# Editing a nanobody against a MoaD family protein

Our target was a MoaD family protein from Eubacteriales Family XIII Incertae Sedis, and the sequence used may be one domain of it. Members of this family are typically small sulfur carriers with a ubiquitin-like fold.

The target sequence: MKIKYFAYYRQDTGRKSEELDLAPLTVLELLRYLGQRYGKRFSDRILYRGGEDINHQVIVLLNGRNIDFLQGNETIVQREDEVLLFPRIAGG

The site spanned a set of strands, with adjoining loops and helical segments. It offered a mixed surface, with hydrophobic side chains such as Phe6, Leu84 and Phe86 alongside charged ones such as Lys4, Arg10, Lys16 and Glu82.

The starting binder, a 116-residue nanobody: EVQLVESGGGQVETGGSLRLSCQASGSTLSIDDEAWFRQRPGKEREFVATIDSDEIYITYGSSVKGRFTISRDNAKSTVYLQMNSLKPEDTAVYYCYADWPYPYSWGQGTQVTVSS

Computed backbone of the complex, before any changes:
Amino acid sequence: MKIKYFAYYRQDTGRKSEELDLAPLTVLELLRYLGQRYGKRFSDRILYRGGEDINHQVIVLLNGRNIDFLQGNETIVQREDEVLLFPRIAGG
Amino acid sequence: EVQLVESGGGQVETGGSLRLSCQASGSTLSIDDEAWFRQRPGKEREFVATIDSDEIYITYGSSVKGRFTISRDNAKSTVYLQMNSLKPEDTAVYYCYADWPYPYSWGQGTQVTVSS
Repeated sequence: MKIKYFAYYRQDTGRKSEELDLAPLTVLELLRYLGQRYGKRFSDRILYRGGEDINHQVIVLLNGRNIDFLQGNETIVQREDEVLLFPRIAGG
Repeated sequence: EVQLVESGGGQVETGGSLRLSCQASGSTLSIDDEAWFRQRPGKEREFVATIDSDEIYITYGSSVKGRFTISRDNAKSTVYLQMNSLKPEDTAVYYCYADWPYPYSWGQGTQVTVSS
């Protein structure tokens, strides 16, 4: 699966994108994995309540579709999927 | 600081085409990724397309894939959105977005109206 990072998420991870060889998992499980991988600052931006929920400030797109129109946290990410992480819109 | 100005919006009939432009000014050497978002009436802003500085990583929103093409001209500090086979549901304010390095910037938006 391919992950793309935008805005502050690029600084937190030090990456524009990465390819992960993970078995299919939920979006929530994926974000927990990424939070452990990149540390507390990133984890706090993308997760809420110690990783029990996705932070409302992150927009998660699965193959270009917001997971809010899918199954939310429980949306399944497949091996060939692309996940984009954007911060919720802020004015300049 | 980067300022973004969108242009090229307007009214077009279903099946028509438009090309949006986003001209960047200021500290443009700091721009890495650029993207287009849109806000349809009564909806939150939604993702349309993104392109990286090397033009290698291009991603489209599922509702526009195959119809829209994002491109950029780094020498002119300009990003484009070619919109083909337009539909009434493409009616929205289209916003340019520039990212990395911090801070990120938004344009003021340009209106696209697709009539049936």

Numbering runs sequentially along each chain, with no antibody scheme, and CDR1, CDR2 and CDR3 are the nanobody's variable loops. Every structure and outcome you will meet here was predicted by a computer model, and none was measured.

At the outset, the model could not place the nanobody on the target with confidence. Each step made one edit to the binder and compared the result with the best design so far.

## Step 1: Tyr97 to Trp

We began in CDR3, where Tyr97 to Trp left predicted binding about the same. Neither version had a reliable placement, so there were no contacts to tell us what the larger ring did. The starting design stayed in place.

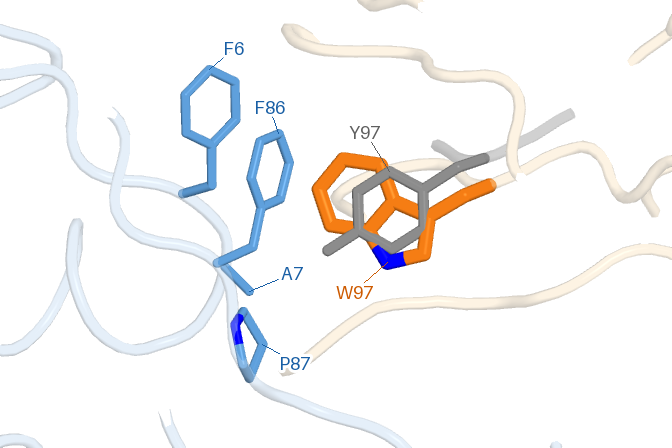
Tyr97 to Trp near target Phe6, Ala7, Phe86 and Pro87, with the old side chain gray, the new one orange and the target's residues blue. Each close-up shows one of several predicted models, with close polar atoms joined by dashes; the text follows the consensus of the predictions, so the two can differ.

## Step 2: Thr59 to Ser

Thr59 to Ser, in CDR2, was predicted to improve binding and was carried forward. The nanobody now settled into a pose, yet Ser59 made no consistent contact with the target. Removing a methyl group while keeping the hydroxyl may have eased the fit, but the contacts did not explain the gain.

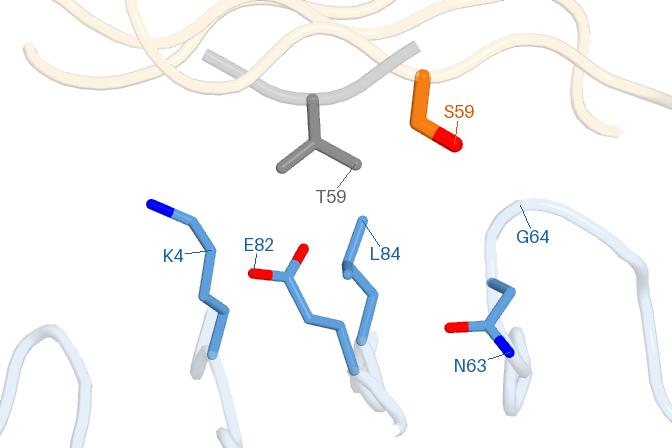
Thr59 to Ser, with target Lys4, Asn63, Gly64, Glu82 and Leu84.

## Step 3: Asp33 to Leu

In CDR1, Asp33 to Leu gave no clear predicted change and was not kept. Aspartate had formed salt bridges with target Lys4 and Arg10, whereas leucine found no lasting partner. The pose shifted: binder Glu34 replaced binder Asp32 in pairing with target Arg10, and binder Pro103 came against target Tyr8. These new contacts may have offset the lost ones.

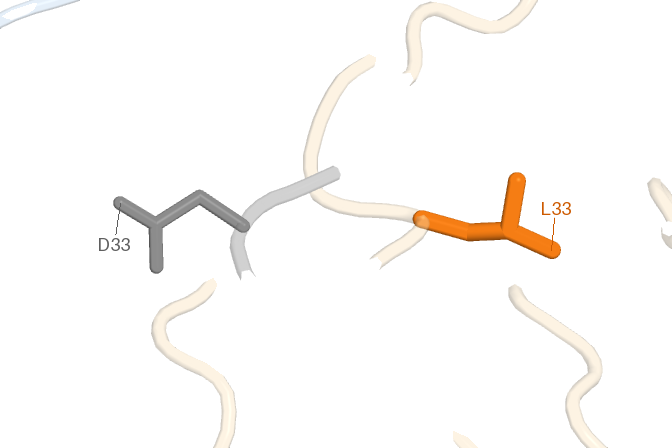
Asp33 to Leu, with the old binder laid onto the new pose and no target residue close enough to draw.

## Step 4: Thr50 to Met

Thr50 to Met, in CDR2, was predicted to destabilize the complex, so threonine stayed. It had only grazed target Phe6 and Leu84, and with methionine the pose became uncertain. A longer hydrophobic side chain might seem to suit such neighbors, but there may have been too little room.

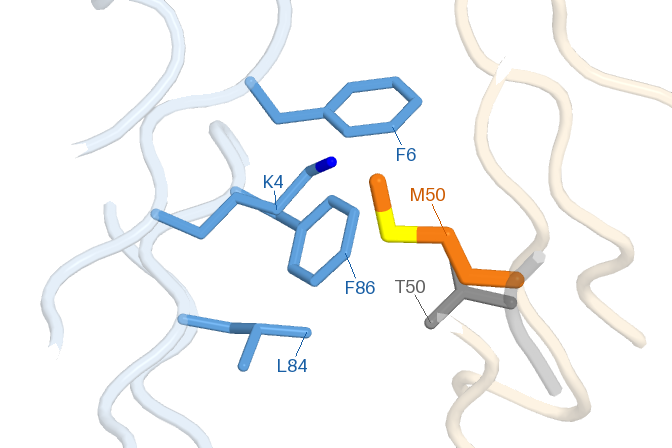
Thr50 to Met, with target Lys4, Phe6, Leu84 and Phe86.

## Step 5: Tyr104 to Phe

Predicted binding was essentially unchanged by Tyr104 to Phe, in CDR3. Both rings rested against target Ala7 and Tyr8, which suggested that the ring did the work and the hydroxyl added little at this stage. Tyrosine was retained.

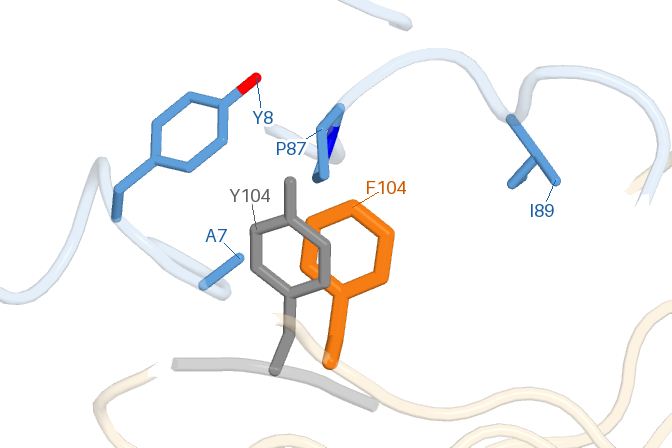
Tyr104 to Phe, with target Ala7, Tyr8, Pro87 and Ile89.

## Step 6: Tyr104 to Lys

At the same position, Tyr104 to Lys brought a large predicted loss and was discarded. Where tyrosine had lain against target Ala7 and Tyr8, lysine left the model without a dependable pose. Taken with the phenylalanine result, this pointed to a patch that preferred a flat aromatic face to a flexible, charged chain.

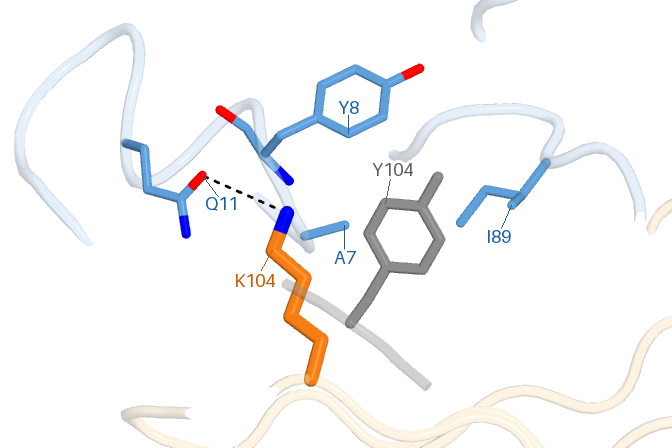
Tyr104 to Lys, with target Ala7, Tyr8, Gln11 and Ile89.

## Step 7: Asp99 to Asn

Asp99 to Asn, also in CDR3, was predicted to impair binding and was dropped. The aspartate had pressed against target Arg10 and formed a salt bridge with it. With asparagine, the nanobody could no longer be placed confidently. Because the two side chains are so close in shape, the missing negative charge was the likely cause.

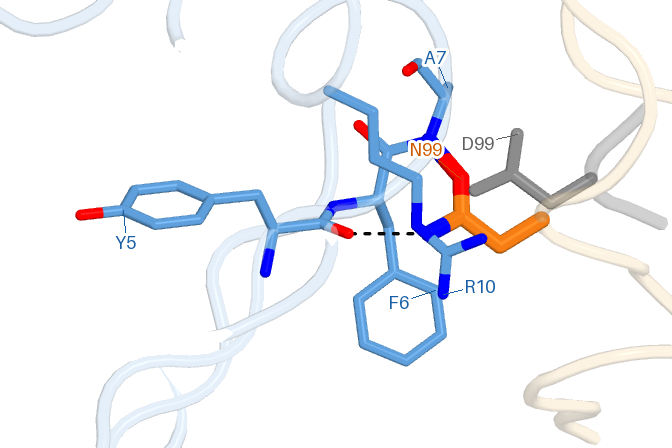
Asp99 to Asn, with target Tyr5, Phe6, Ala7 and Arg10.

## Step 8: Tyr57 to Trp

Back in CDR2, Tyr57 to Trp was predicted to stabilize the complex. Tyrosine had packed against target Lys4 and Glu82. Tryptophan kept both and added target Lys2, Ile3, Ser17 and Leu84. Charged side chains have nonpolar stems, and the broader indole ring probably covered more of these along the strands. This became the best design so far, carrying Ser59 and Trp57.

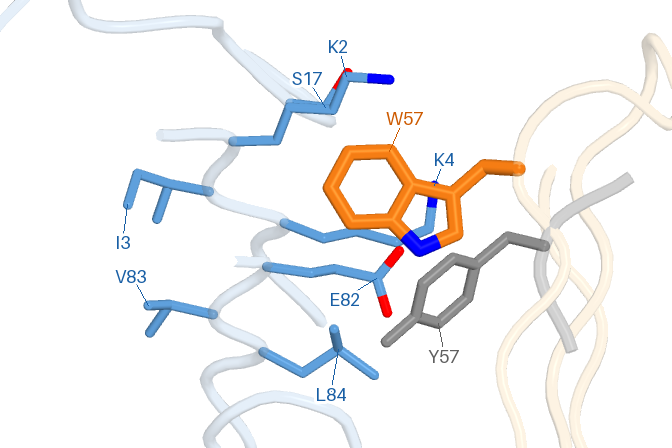
Tyr57 to Trp, with target Lys2, Ile3, Lys4, Ser17, Glu82, Val83 and Leu84.

## Step 9: Thr50 to Trp

A predicted loss followed Thr50 to Trp, and the edit was set aside. Threonine by now sat against target Phe6, and tryptophan reached target Lys4 as well. However, binder Trp57 lost target Ile3, and binder Tyr97 lost target Phe6. As with methionine, extra bulk seemed to fit poorly, here at its neighbors' expense.

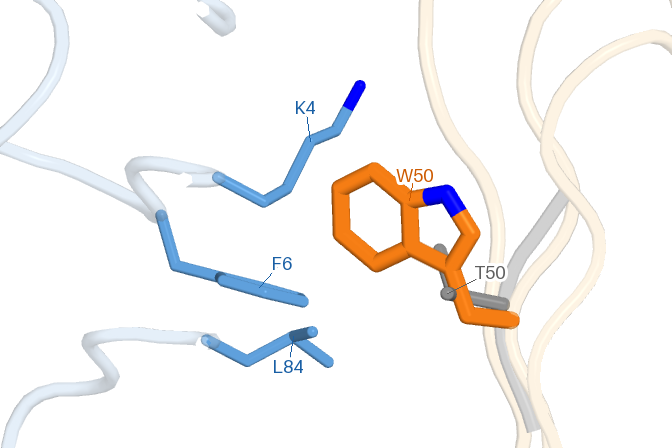
Thr50 to Trp, with target Lys4, Phe6 and Leu84.

## Step 10: Ser59 to His

Ser59 to His was predicted to impair binding, so serine remained. By this stage it formed a hydrogen bond with target Glu82. Histidine preserved that bond and added packing on the same residue, while binder Tyr104 gained target Ile89.

In exchange, binder Thr50 came off target Phe6, binder Trp57 came off target Ile3, and binder Ser62 lost its backbone hydrogen bond with target Gly64. Serine had now outranked two larger residues, suggesting a tight spot.

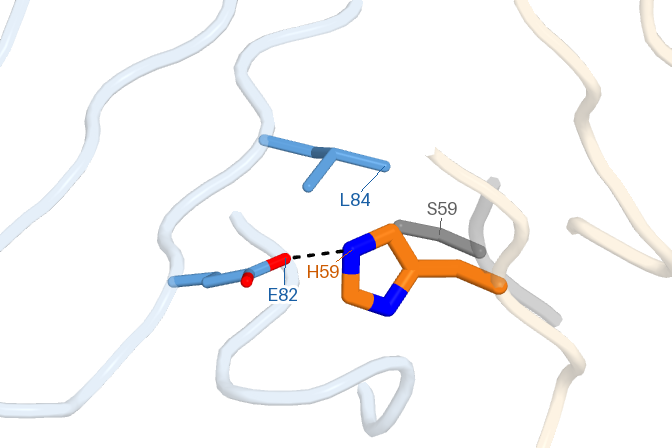
Ser59 to His, with target Glu82 and Leu84.

## Step 11: Asp32 to Phe

With Asp32 to Phe, in CDR1, came a large predicted gain, and the edit joined the best design so far. Aspartate had packed on target Arg10 and made salt bridges with it and target Lys16. Phenylalanine had no persistent target contact at all.

So what else changed? Binder Asp52 gained salt bridges with target Lys4 and Lys16, and binder Asp99 moved its packing from target Arg10 to Phe6. Binder Tyr97 gave up target Phe6 and a hydrogen bond to the target's Ala7 backbone. The benefit was probably indirect, perhaps through a better arrangement of the remaining acidic groups.

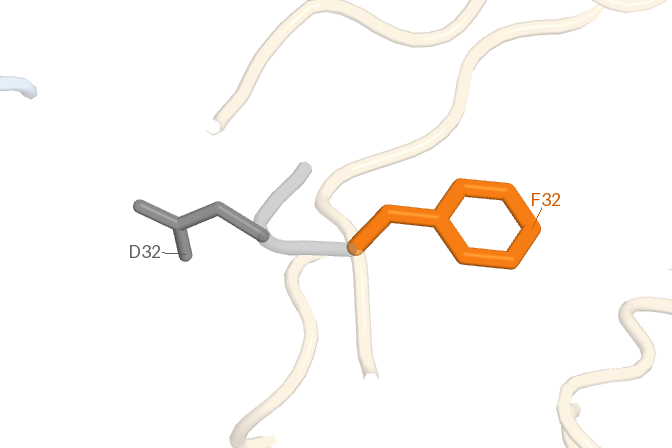
Asp32 to Phe, with the old binder laid onto the new pose and no target residue near enough to draw.

## Step 12: Tyr97 to Phe

Tyr97 to Phe was predicted to destabilize the complex and was not adopted. Tyrosine had only brushed target Ala7, while phenylalanine packed against target Phe6, but binder Trp100 lost its contact with target Arg10. That loss may have outweighed the new packing, though the contacts did not show why removing a hydroxyl caused it.

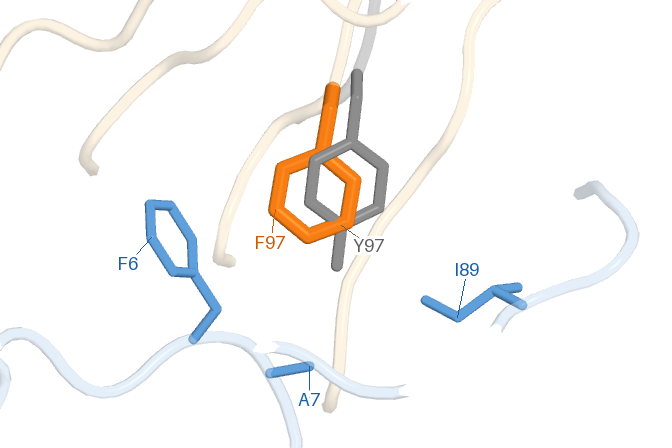
Tyr97 to Phe, with target Phe6, Ala7 and Ile89.

## Step 13: Asp99 to Met

Asp99 to Met was predicted to impair binding severely, and aspartate stayed. It now lay against target Phe6 and formed a hydrogen bond with the backbone of target Ala7. Methionine, longer and largely nonpolar, was ill suited to that bond and gave no trustworthy pose. With asparagine also disfavored, the short carboxylate appeared to matter even as its partners changed.

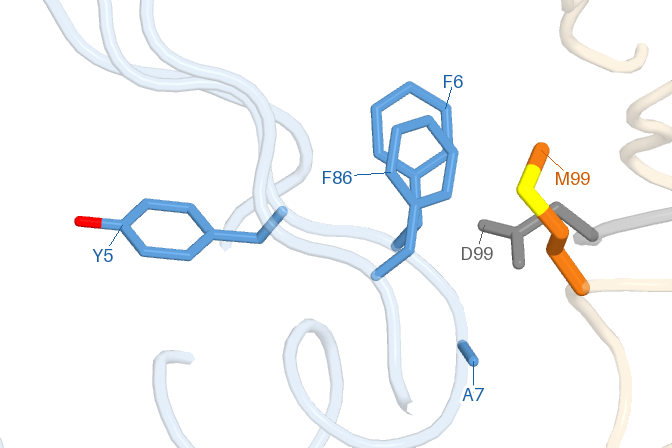
Asp99 to Met, with target Tyr5, Phe6, Ala7 and Phe86.

## Step 14: Trp57 to Arg

The complex was predicted to be strongly destabilized by Trp57 to Arg, which was discarded. Tryptophan had covered target Lys2, Ile3, Lys4, Ser17, Glu82 and Leu84, and without it the placement became unreliable. Arginine could in principle pair with that glutamate, but it probably suffered from losing the broad ring and bringing positive charge near the target's lysines.

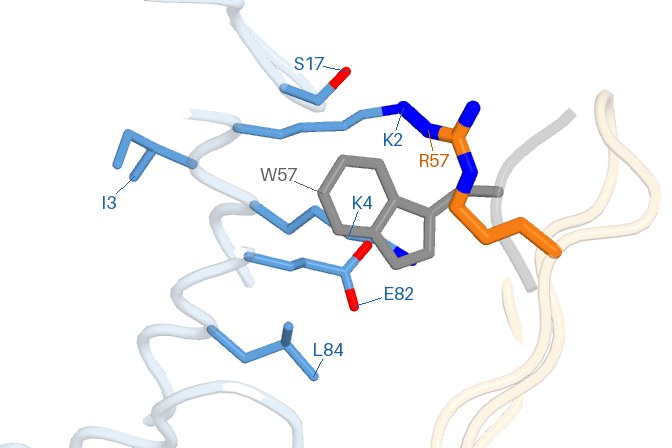
Trp57 to Arg, with target Lys2, Ile3, Lys4, Ser17, Glu82 and Leu84.

## Step 15: Asp54 to Asn

Asp54 to Asn, in CDR2, produced a predicted loss and was left behind. A salt bridge with target Lys16 dwindled to a glancing contact, and binder Asp52 lost its salt bridge with target Lys4. Binder Asp99 gained a backbone hydrogen bond with target Arg10, apparently too little to compensate. Negative charge seemed to suit this lysine-rich edge.

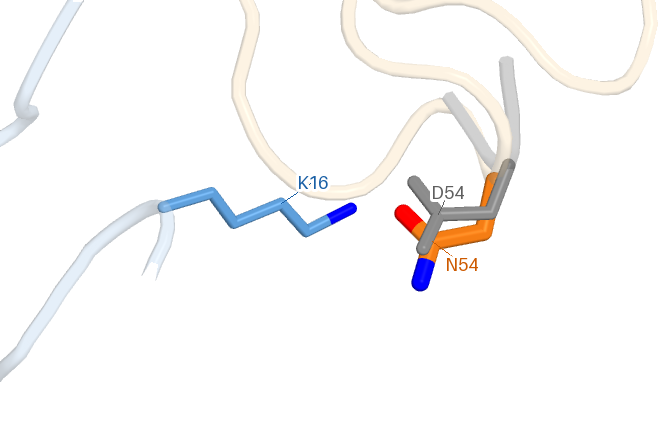
Asp54 to Asn, with target Lys16.

## Step 16: Pro103 to Thr

In CDR3, Pro103 to Thr was predicted to impair binding sharply, so proline was kept. It had only skimmed target Ala7 and Gln11, and threonine skimmed Gln11 alone.

The larger changes lay elsewhere. Binder Asp99 left target Phe6, and binder Trp100 left target Arg10, although binder Glu44 reached target Arg88 and binder Tyr97 regained target Phe6 and its bond to the Ala7 backbone. Proline restricts the backbone, so its role may have been to shape the loop.

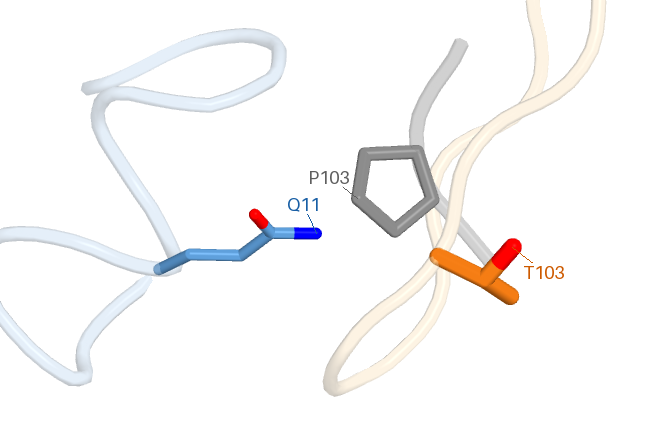
Pro103 to Thr, with the old binder laid onto the new pose and target Gln11 drawn.

## Step 17: Tyr97 to Trp

Made on the design carrying Phe32, Trp57 and Ser59, Tyr97 to Trp was predicted to improve binding and was carried forward. Tyrosine had scarcely reached target Ala7, whereas tryptophan packed against target Phe6, Ala7, Phe86 and Ala90. Binder Tyr104 gave up target Ala7.

The larger ring probably spanned this hydrophobic patch better than tyrosine or phenylalanine could. Recall that the same edit made no clear difference in the first step. It apparently needed a settled pose before it could help.

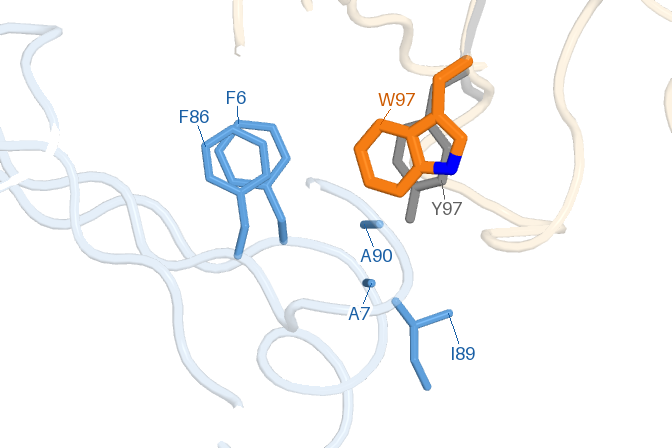
Tyr97 to Trp, with target Phe6, Ala7, Phe86, Ile89 and Ala90.

## Step 18: Pro103 to Thr

With Trp97 in place, Pro103 to Thr gave a large predicted loss and was not kept. Proline had been packing on target Ala7, while threonine merely grazed target Gln11. Binder Asp33 gained a salt bridge with target Lys4, binder Asp99 a backbone hydrogen bond with target Arg10, and binder Tyr104 packing on target Ala7. Yet binder Trp100 again lost target Arg10, consistent with proline holding CDR3 in shape.

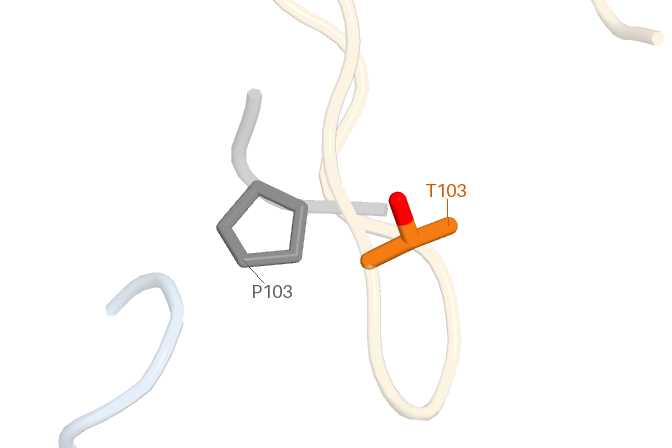
Pro103 to Thr, with the old binder laid onto the new pose and no target residue within drawing range.

## The resulting design

The best design overall came from step 17 and carried Thr59 to Ser, Tyr57 to Trp, Asp32 to Phe and Tyr97 to Trp. It showed a large predicted gain over the start, with a confidently modelled interface.

Its sequence: EVQLVESGGGQVETGGSLRLSCQASGSTLSIFDEAWFRQRPGKEREFVATIDSDEIWISYGSSVKGRFTISRDNAKSTVYLQMNSLKPEDTAVYYCWADWPYPYSWGQGTQVTVSS

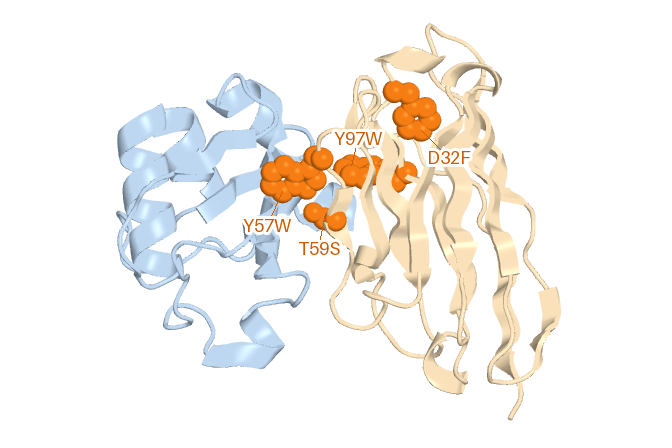
The whole final complex, with the target pale blue, the binder pale orange and side chains that differ from the start as orange spheres.

## What this target wants from a binder

The predictions favored broad aromatic rings on two patches. Binder Trp57 covered the strands around target Lys2, Ile3 and Lys4, and binder Trp97 covered target Phe6, Ala7, Phe86 and Ala90. Binder position 104 accepted tyrosine or phenylalanine against target Tyr8. The framework's Phe37, Phe47 and Trp106 added hydrophobic packing, though they were never varied.

Around those rings, the predictions generally favored acidic side chains. Binder Asp33 paired with target Arg10 and Lys16, binder Asp52 with target Lys4 and Lys16, and binder Glu44 with target Arg88. Aspartate was also preferred at binder positions 54 and 99, the latter bonding to the target's Ala7 backbone. Not every acid earned its place, since phenylalanine was much preferred at binder position 32.

Finally, the predictions favored small residues at binder positions 50 and 59, and proline at 103, which seemed to keep binder Trp100 against target Arg10. They argued against adding bulk at 50 or 59, neutralizing Asp54 or Asp99, and putting positive side chains in place of the rings at 57 and 104.